# Changes to a minibinder against a DUF2203 domain-containing protein

The site posed a problem of mixed chemistry: a hydrophobic patch on helices, bordered by glutamates on one side and by lysines and arginine on the other. The target was a DUF2203 domain-containing protein from a Halobacteriovoraceae bacterium, and the binder was a helical design of 74 residues. All structures and binding outcomes were computed, and none came from an assay.

Target sequence: MELNVHNIYHLNHEKKFTEDEAYELVNLLHAITPKTRNKINSLNTQLENHKFDNTRSEEIQNELNTLIHKWSEKVRRLGGIPLALYKVRIPAEQGYYIWEFPKADIEFFS

Starting binder: SSLSRRAELALEYIREMAEDVIEEYDNKELIREAAEAFKEIAEKVKRNGGMSVKEVMKLVKEAVKRLERIYRRR

Predicted starting complex, target first:
């Protein structure tokens, strides 16, 4: 099944968050993001320890990329837009919110 | 009958925690019992659309903690 730009754009317009819903999403992001951060931090340490071993470094980098991708897909399933690792755009009626881990609050932009 | 956004978010949280349990633990009985507990919580969310995400998170965490104590990981 092919997704075209029109269908993607239409779905994003219909999945707007209220402020209360955005804070509920942030609560979820606070619940799931620390585990990813801990795994990534551990892998970055391993990468430094193996920086002169090309085979091990490539394996560790692939694991890092997998974790980042998995976190991004979790954000998308929850209705957010992952702008970068730990940075999420949350669609709203008159603009959007920006959230960055580990902040408890969000910022609104229109 | 559509679910509220709050209920949808809570159900997605439960799905995420189920994946985490499968990844984090290697005790198959713990995993199976966690899946059953999460299914019960999900059914409660579907019946009670007013449950907050925080309430659901508390129930999920309590279920995992109880099962960890019973099966004791090393």
């Amino acid at each position: 099944m092919e997704l075209n730009v029109h269908n993607i754009y239409h779905l994003n317009h219909e999945k707007k968050f209220t402020e209360d819903e955005a804070y509920e999403l942030v609560n979820l992001l606070h619940a799931i993001t620390p585990k990813t951060r801990n795994k990534i931090n551990s892998l970055n340490t391993q990468l430094e320890n193996h920086k002169f071993d090309n085979t091990r470094s490539e394996e560790i980098q692939n694991e890092l990329n997998t974790l980042i991708h998995k976190w991004s897909e979790k954000v998308r399933r929850l209705g957010g837009i992952p702008l970068a690792l730990y940075k999420v755009r949350i669609p709203a009626e008159q603009g959007y919110y920006i959230w960055e881990f580990p902040k408890a609050d969000i910022e609104f932009f229109s | 009958s559509s679910l509220s956004r709050r209920a949808e978010l809570a159900l997605e949280y439960i799905r995420e925690m189920a994946e985490d349990v499968i990844e984090e633990y290697d005790n198959k009985e713990l995993i199976r019992e966690a899946a059953e507990a999460f299914k019960e919580i999900a059914e409660k969310v579907k019946r009670n659309g007013g449950m907050s995400v925080k309430e659901v998170m508390k129930l999920v965490k309590e279920a995992v903690k109880r099962l960890e104590r019973i099966y004791r990981r090393r």

In the starting model, binder Leu9, Tyr13, Val53 and Met57 covered the patch around target Leu25, Leu28 and Ala31. Binder Arg5 and Arg6 faced the acidic border, while carboxylates further along helix 1 faced the basic one. Each variant was compared with the reference, meaning the best design up to that point. All changes were in the binder.

1. In the prediction, p.Arg6Lys/p.Val53Thr seemed to help binding. Binder Lys6 rested against target Glu24 without the salt bridge that arginine had made. In helix 3, Thr53 kept valine's packing and backbone hydrogen bond and added a hydrogen bond to the same glutamate. A hydroxyl plausibly suited this polar edge, although neither change was isolated. This variant became the reference.

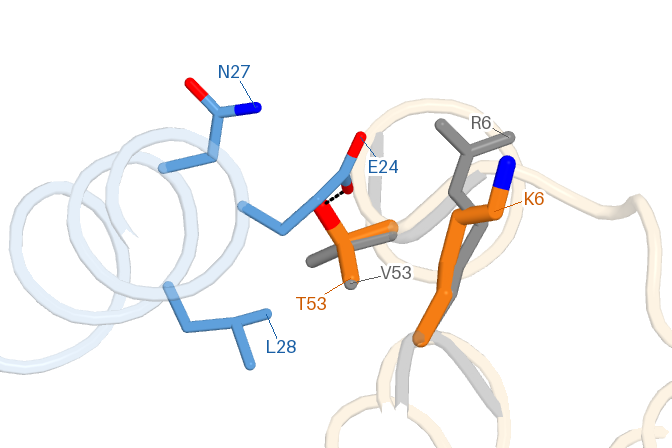
The p.Val53Thr/p.Arg6Lys changes near target Glu24, Asn27 and Leu28 (blue), with old side chains in gray, new ones in orange and the old binder overlaid on the new pose. Each close-up shows one of several predicted models, with close polar atoms joined by dashes; only those that persist from model to model count as bonds in the text.

2. The computed expectation was that p.Arg5Glu/p.Glu23Arg greatly weakened binding. The binder could not be placed reliably. In the reference, its Arg5 had paired with target Glu21 and its Glu23 with target Lys70, so the charge reversals probably replaced attraction with repulsion.

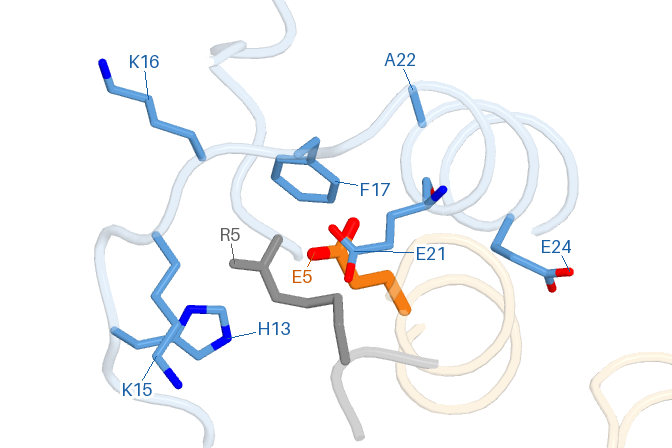
The p.Arg5Glu change on the earlier pose, near target Lys15, Phe17 and Glu21.

3. On this prediction, p.Glu19Leu/p.Ile31Glu/p.Lys61Gln would make binding much stronger. Binder Leu19 lay against target His6, whereas glutamate had only grazed target Val5 and Arg77. Binder position 31 lost its contact with target Leu3, and Gln61 just reached target Ala31. The leucine packing may have helped, but these modest differences did not explain so large a gain. All three changes were carried forward.

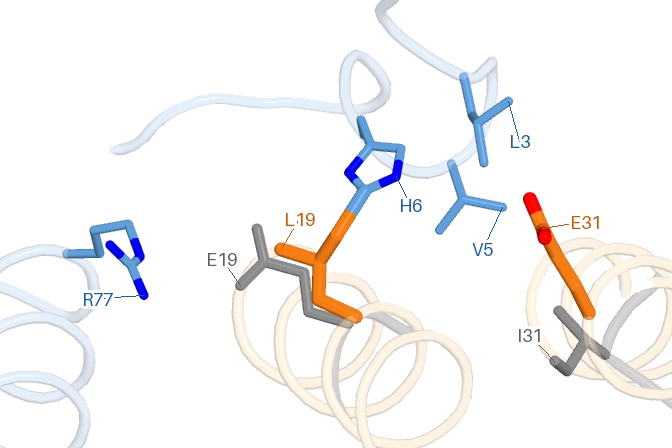
The p.Glu19Leu/p.Ile31Glu changes with target Leu3, Val5, His6 and Arg77.

4. The p.Lys6Arg/p.Ala18Met/p.Leu19Glu variant was predicted to be less able to bind. Binder Arg6 regained its salt bridge to target Glu24, Met18 found no lasting partner, and Glu19 gave up the packing against target His6. The restored bridge apparently did not offset the other changes, and the reference stood.

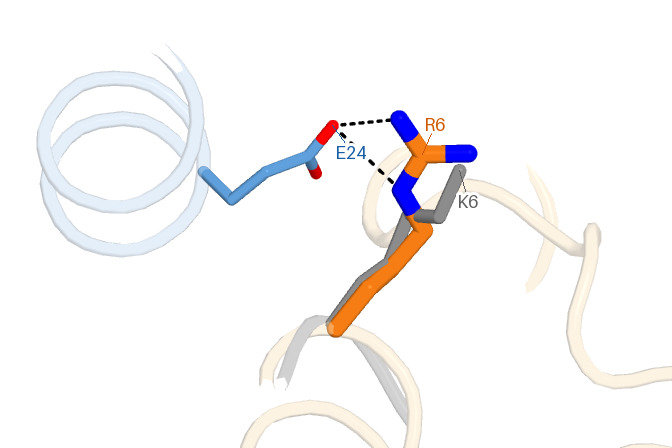
The p.Lys6Arg change beside target Glu24.

5. As modelled, p.Arg5His/p.Tyr13Trp/p.Lys39Arg seemed to hurt binding severely. No dependable complex emerged. Histidine, short and mostly neutral, may have failed to replace arginine at target Glu21, and tryptophan may have crowded target Leu28, Ala31 and Ile32. Binder Lys39 had made no persistent contact.

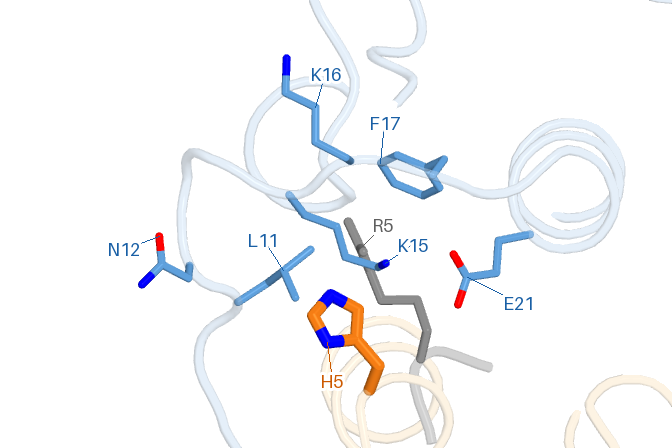
The p.Arg5His change near target Lys15, Phe17 and Glu21.

6. The computed estimate was that p.Tyr13Phe/p.Lys54Ala/p.Met57Val strengthened binding. Binder Phe13 kept tyrosine's contacts with target Leu28, Ala31 and Ile32, while Ala54 largely withdrew from target Asn27. Binder Val57 met target Leu28 as well as Ala31, methionine's partner, suggesting that a compact branched side chain fitted the patch well. The changes entered the reference together.

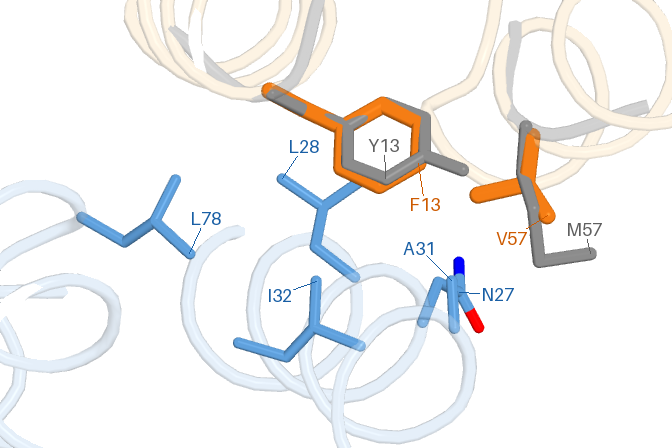
The p.Tyr13Phe/p.Met57Val changes with target Leu28, Ala31 and Ile32.

7. According to the prediction, p.Leu9Ala/p.Phe13Pro/p.Glu16Leu would make binding far weaker. The binder's placement became uncertain. Its Leu9 had covered target Phe17 and Leu25, its Phe13 the central patch, and its Glu16 had paired with target Arg77. The changes removed hydrophobic bulk and a complementary charge, and proline probably distorted helix 1.

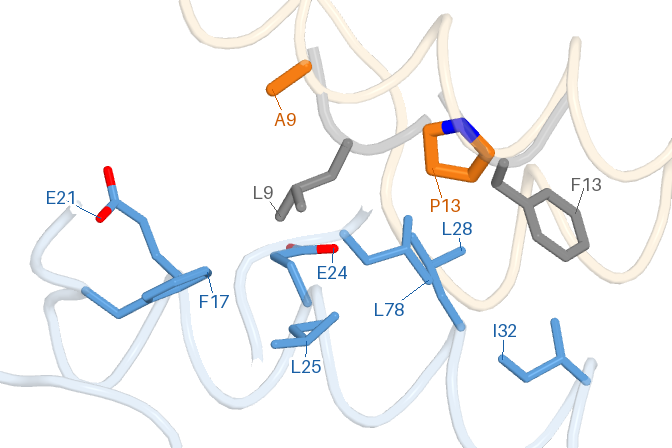
The p.Leu9Ala/p.Phe13Pro changes on the earlier pose, near target Phe17, Leu25 and Leu28.

8. The p.Phe13Tyr/p.Glu24Arg/p.Thr53Lys variant was expected to be much less able to bind. It gave no trustworthy arrangement. Tyrosine had been accommodated before, so suspicion fell on the other changes. Arginine replaced the acidic partner of target Lys35, and a long lysine replaced the threonine that had hydrogen-bonded to target Glu24 and Asn27.

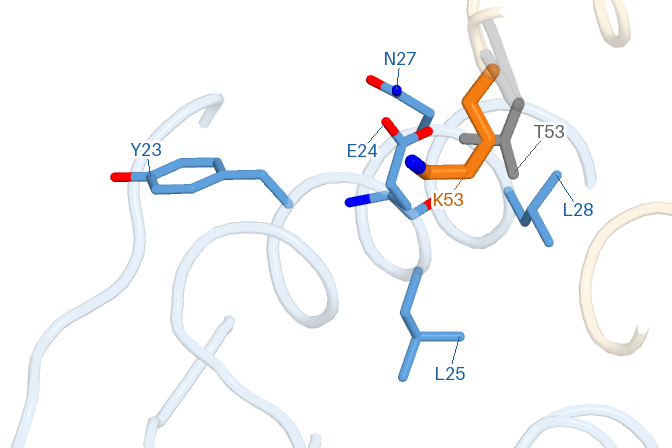
The p.Thr53Lys change on the earlier pose, near target Glu24, Asn27 and Leu28.

9. In the calculation, p.Arg5Leu/p.Thr53Asn seemed to hurt binding greatly. The interface was left unresolved. Leucine could not reproduce arginine's bonds to target Glu21 and the backbone of target Lys16. Asparagine, though polar, lacked threonine's methyl group and may have fitted poorly beside target Leu28. This variant alone could not apportion the loss.

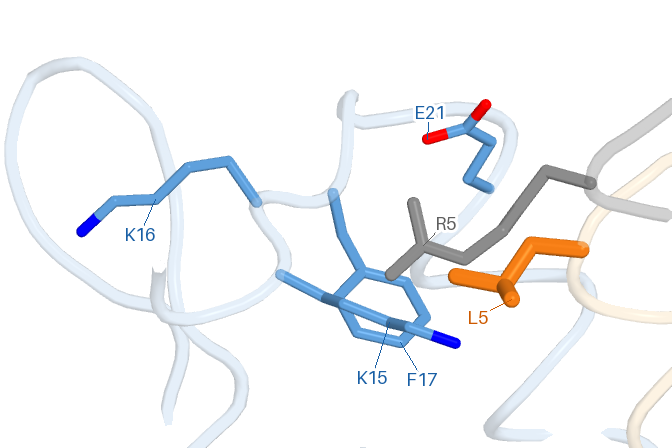
The p.Arg5Leu change on the earlier pose, near target Lys16, Phe17 and Glu21.

10. The forecast was that p.Thr53Val/p.Ala54Lys/p.Val57Met sharply weakened binding. Binder Val53 retained the packing but lost threonine's hydrogen bonds to target Glu24 and Asn27, and binder Leu9 lost contact with target Glu24 and Leu25. Binder Met57 kept valine's partners, while Lys54 had no stable one. The missing hydrogen bonds offered the likeliest explanation.

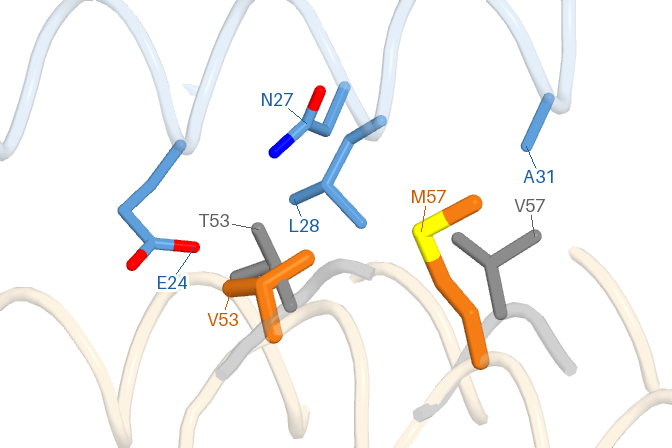
The p.Thr53Val/p.Val57Met changes with target Glu24, Asn27, Leu28 and Ala31.

11. On this prediction, p.Arg5Glu/p.Phe13Tyr/p.Glu23Val would make binding much weaker. No binding geometry was assigned with confidence. A carboxylate at binder position 5 was probably repelled by target Glu21, but binder Glu23, the partner of target Lys70, was again replaced at the same time, so the effects remained entangled.

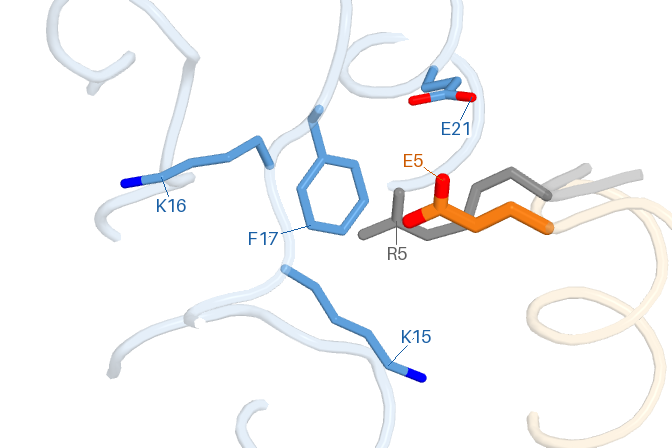
The p.Arg5Glu change on the earlier pose, beside target Lys15, Lys16, Phe17 and Glu21.

12. The p.Phe13Tyr/p.Arg15Lys/p.Ala54Lys variant was predicted to be about as able to bind as the reference. Binder Tyr13 matched phenylalanine's contacts, Lys15 avoided arginine's close approach to the like charge of target Arg77, and Lys54 leaned on target Asn27. Tolerance of the reversions hinted that binder Val57 had mattered most in variant 6, unless the change at position 15 masked a cost. The reference was retained.

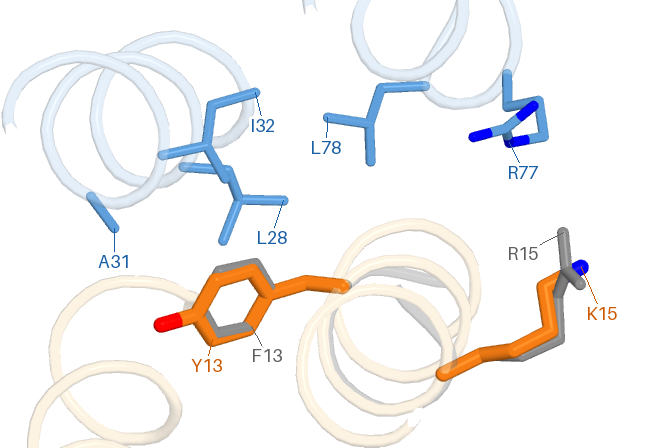
The p.Phe13Tyr/p.Arg15Lys changes with target Leu28, Ile32 and Arg77.

13. As computed, p.Phe13Trp/p.Ser52Val seemed to hurt binding badly. The model settled on no reliable complex. As in variant 5, tryptophan may have been too large for the space beside target Leu28 and Ile32. Binder Ser52 had only brushed target Glu24, although valine could have disturbed the loop leading into Thr53.

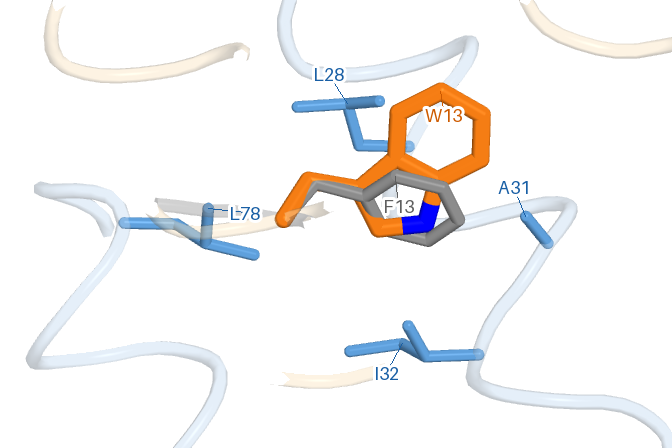
The p.Phe13Trp change on the earlier pose, near target Leu28, Ala31, Ile32 and Leu78.

14. The expectation was that p.Glu16Asn/p.Met17Glu/p.Val57His weakened binding. Binder Asn16 reduced a salt bridge with target Arg77 to a hydrogen bond, and His57 touched target Ala31 but no longer Leu28. Binder Glu17 paired with target Lys74, where methionine had merely skimmed target Ile32, but binder Glu24 lost its bridge to target Lys35. The new pair apparently fell short of compensating.

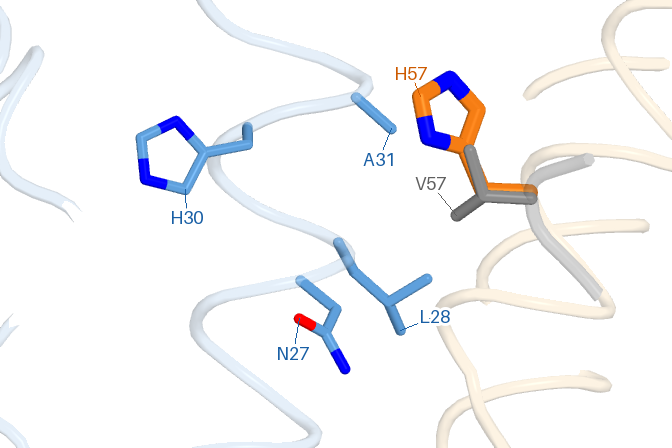
The p.Val57His change near target Leu28, His30 and Ala31.

15. By this prediction, p.Arg5Leu/p.Glu24Asp would leave binding essentially no different. Binder Leu5 lost arginine's polar bonds but still lay against target Lys15, Phe17 and Glu21, while binder Asp24 bridged to target Lys39 as well as Lys35. Packing may therefore have sufficed at position 5, which pointed to p.Thr53Asn as the main liability in variant 9. Neither change was kept.

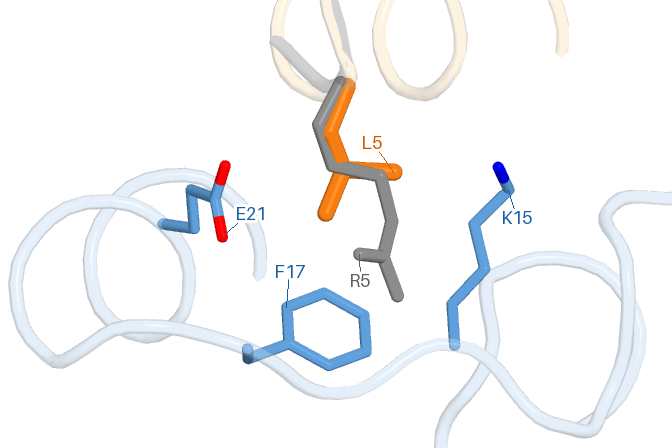
The p.Arg5Leu change near target Lys15, Phe17 and Glu21, with the old binder overlaid on the new pose.

16. The p.Glu12Gln/p.Phe13Leu/p.Asp20Glu variant was modelled as far less able to bind. The binder shifted, its Gln12 lacked the salt bridge to target Arg77, and its Leu13 reached target Leu28 but not Ala31 or Ile32. Binder Leu9 also left target Glu24. Binder Glu20 added a bridge to target Lys35 and kept that to Lys74, seemingly too little to offset these losses.

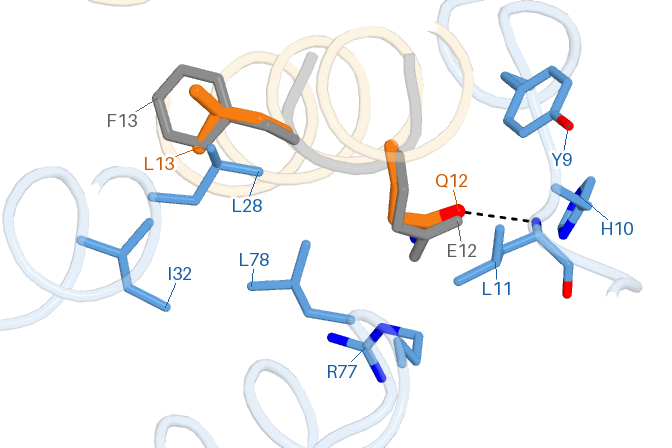
The p.Glu12Gln/p.Phe13Leu changes near target Leu28, Ile32 and Arg77, with the old binder overlaid on the new pose.

The best design overall was variant 6, which included the changes of variants 1 and 3. Its interface was modelled with confidence, and it was predicted to bind far better than the starting binder.

Final binder: SSLSRKAELALEFIREMALDVIEEYDNKELEREAAEAFKEIAEKVKRNGGMSTAEVVKLVQEAVKRLERIYRRR

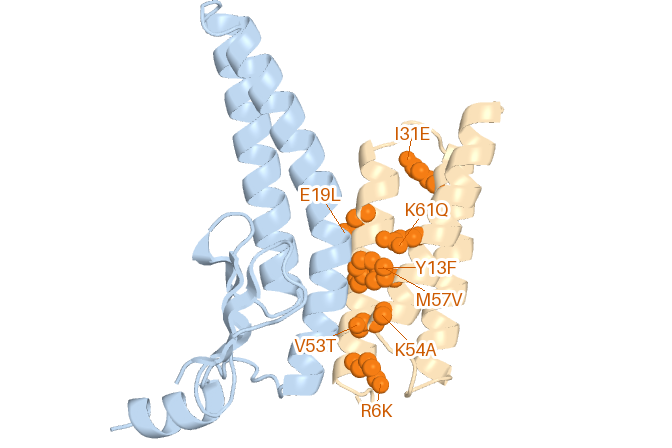
The final complex, with the target in pale blue, the binder in pale orange and side chains differing from the start as orange spheres.

The predictions favored a hydrophobic center formed by binder Leu9, Phe13 and Val57, covering target Phe17, Leu25, Leu28, Ala31 and Ile32. Position 13 appeared to suit phenylalanine or tyrosine, whereas variants containing tryptophan, leucine or proline there fared much worse. At the polar edge, the models favored binder Thr53, which combined packing with hydrogen bonds to target Glu24 and Asn27. Every variant that replaced it, whether with valine, asparagine or lysine, lost heavily. Leucine at binder position 19 accompanied a large gain and was preferred to glutamate.

Around this center, the predictions favored acidic side chains at binder positions 12, 16, 20, 23 and 24, facing target Arg77, Lys74, Lys70 and Lys35. Binder position 5 accepted arginine or, in one combination, leucine against target Phe17, while variants with glutamate or histidine there did poorly. Because changes always came in groups, these preferences remained inferences, but the models consistently disfavored variants that neutralized or reversed those acidic positions.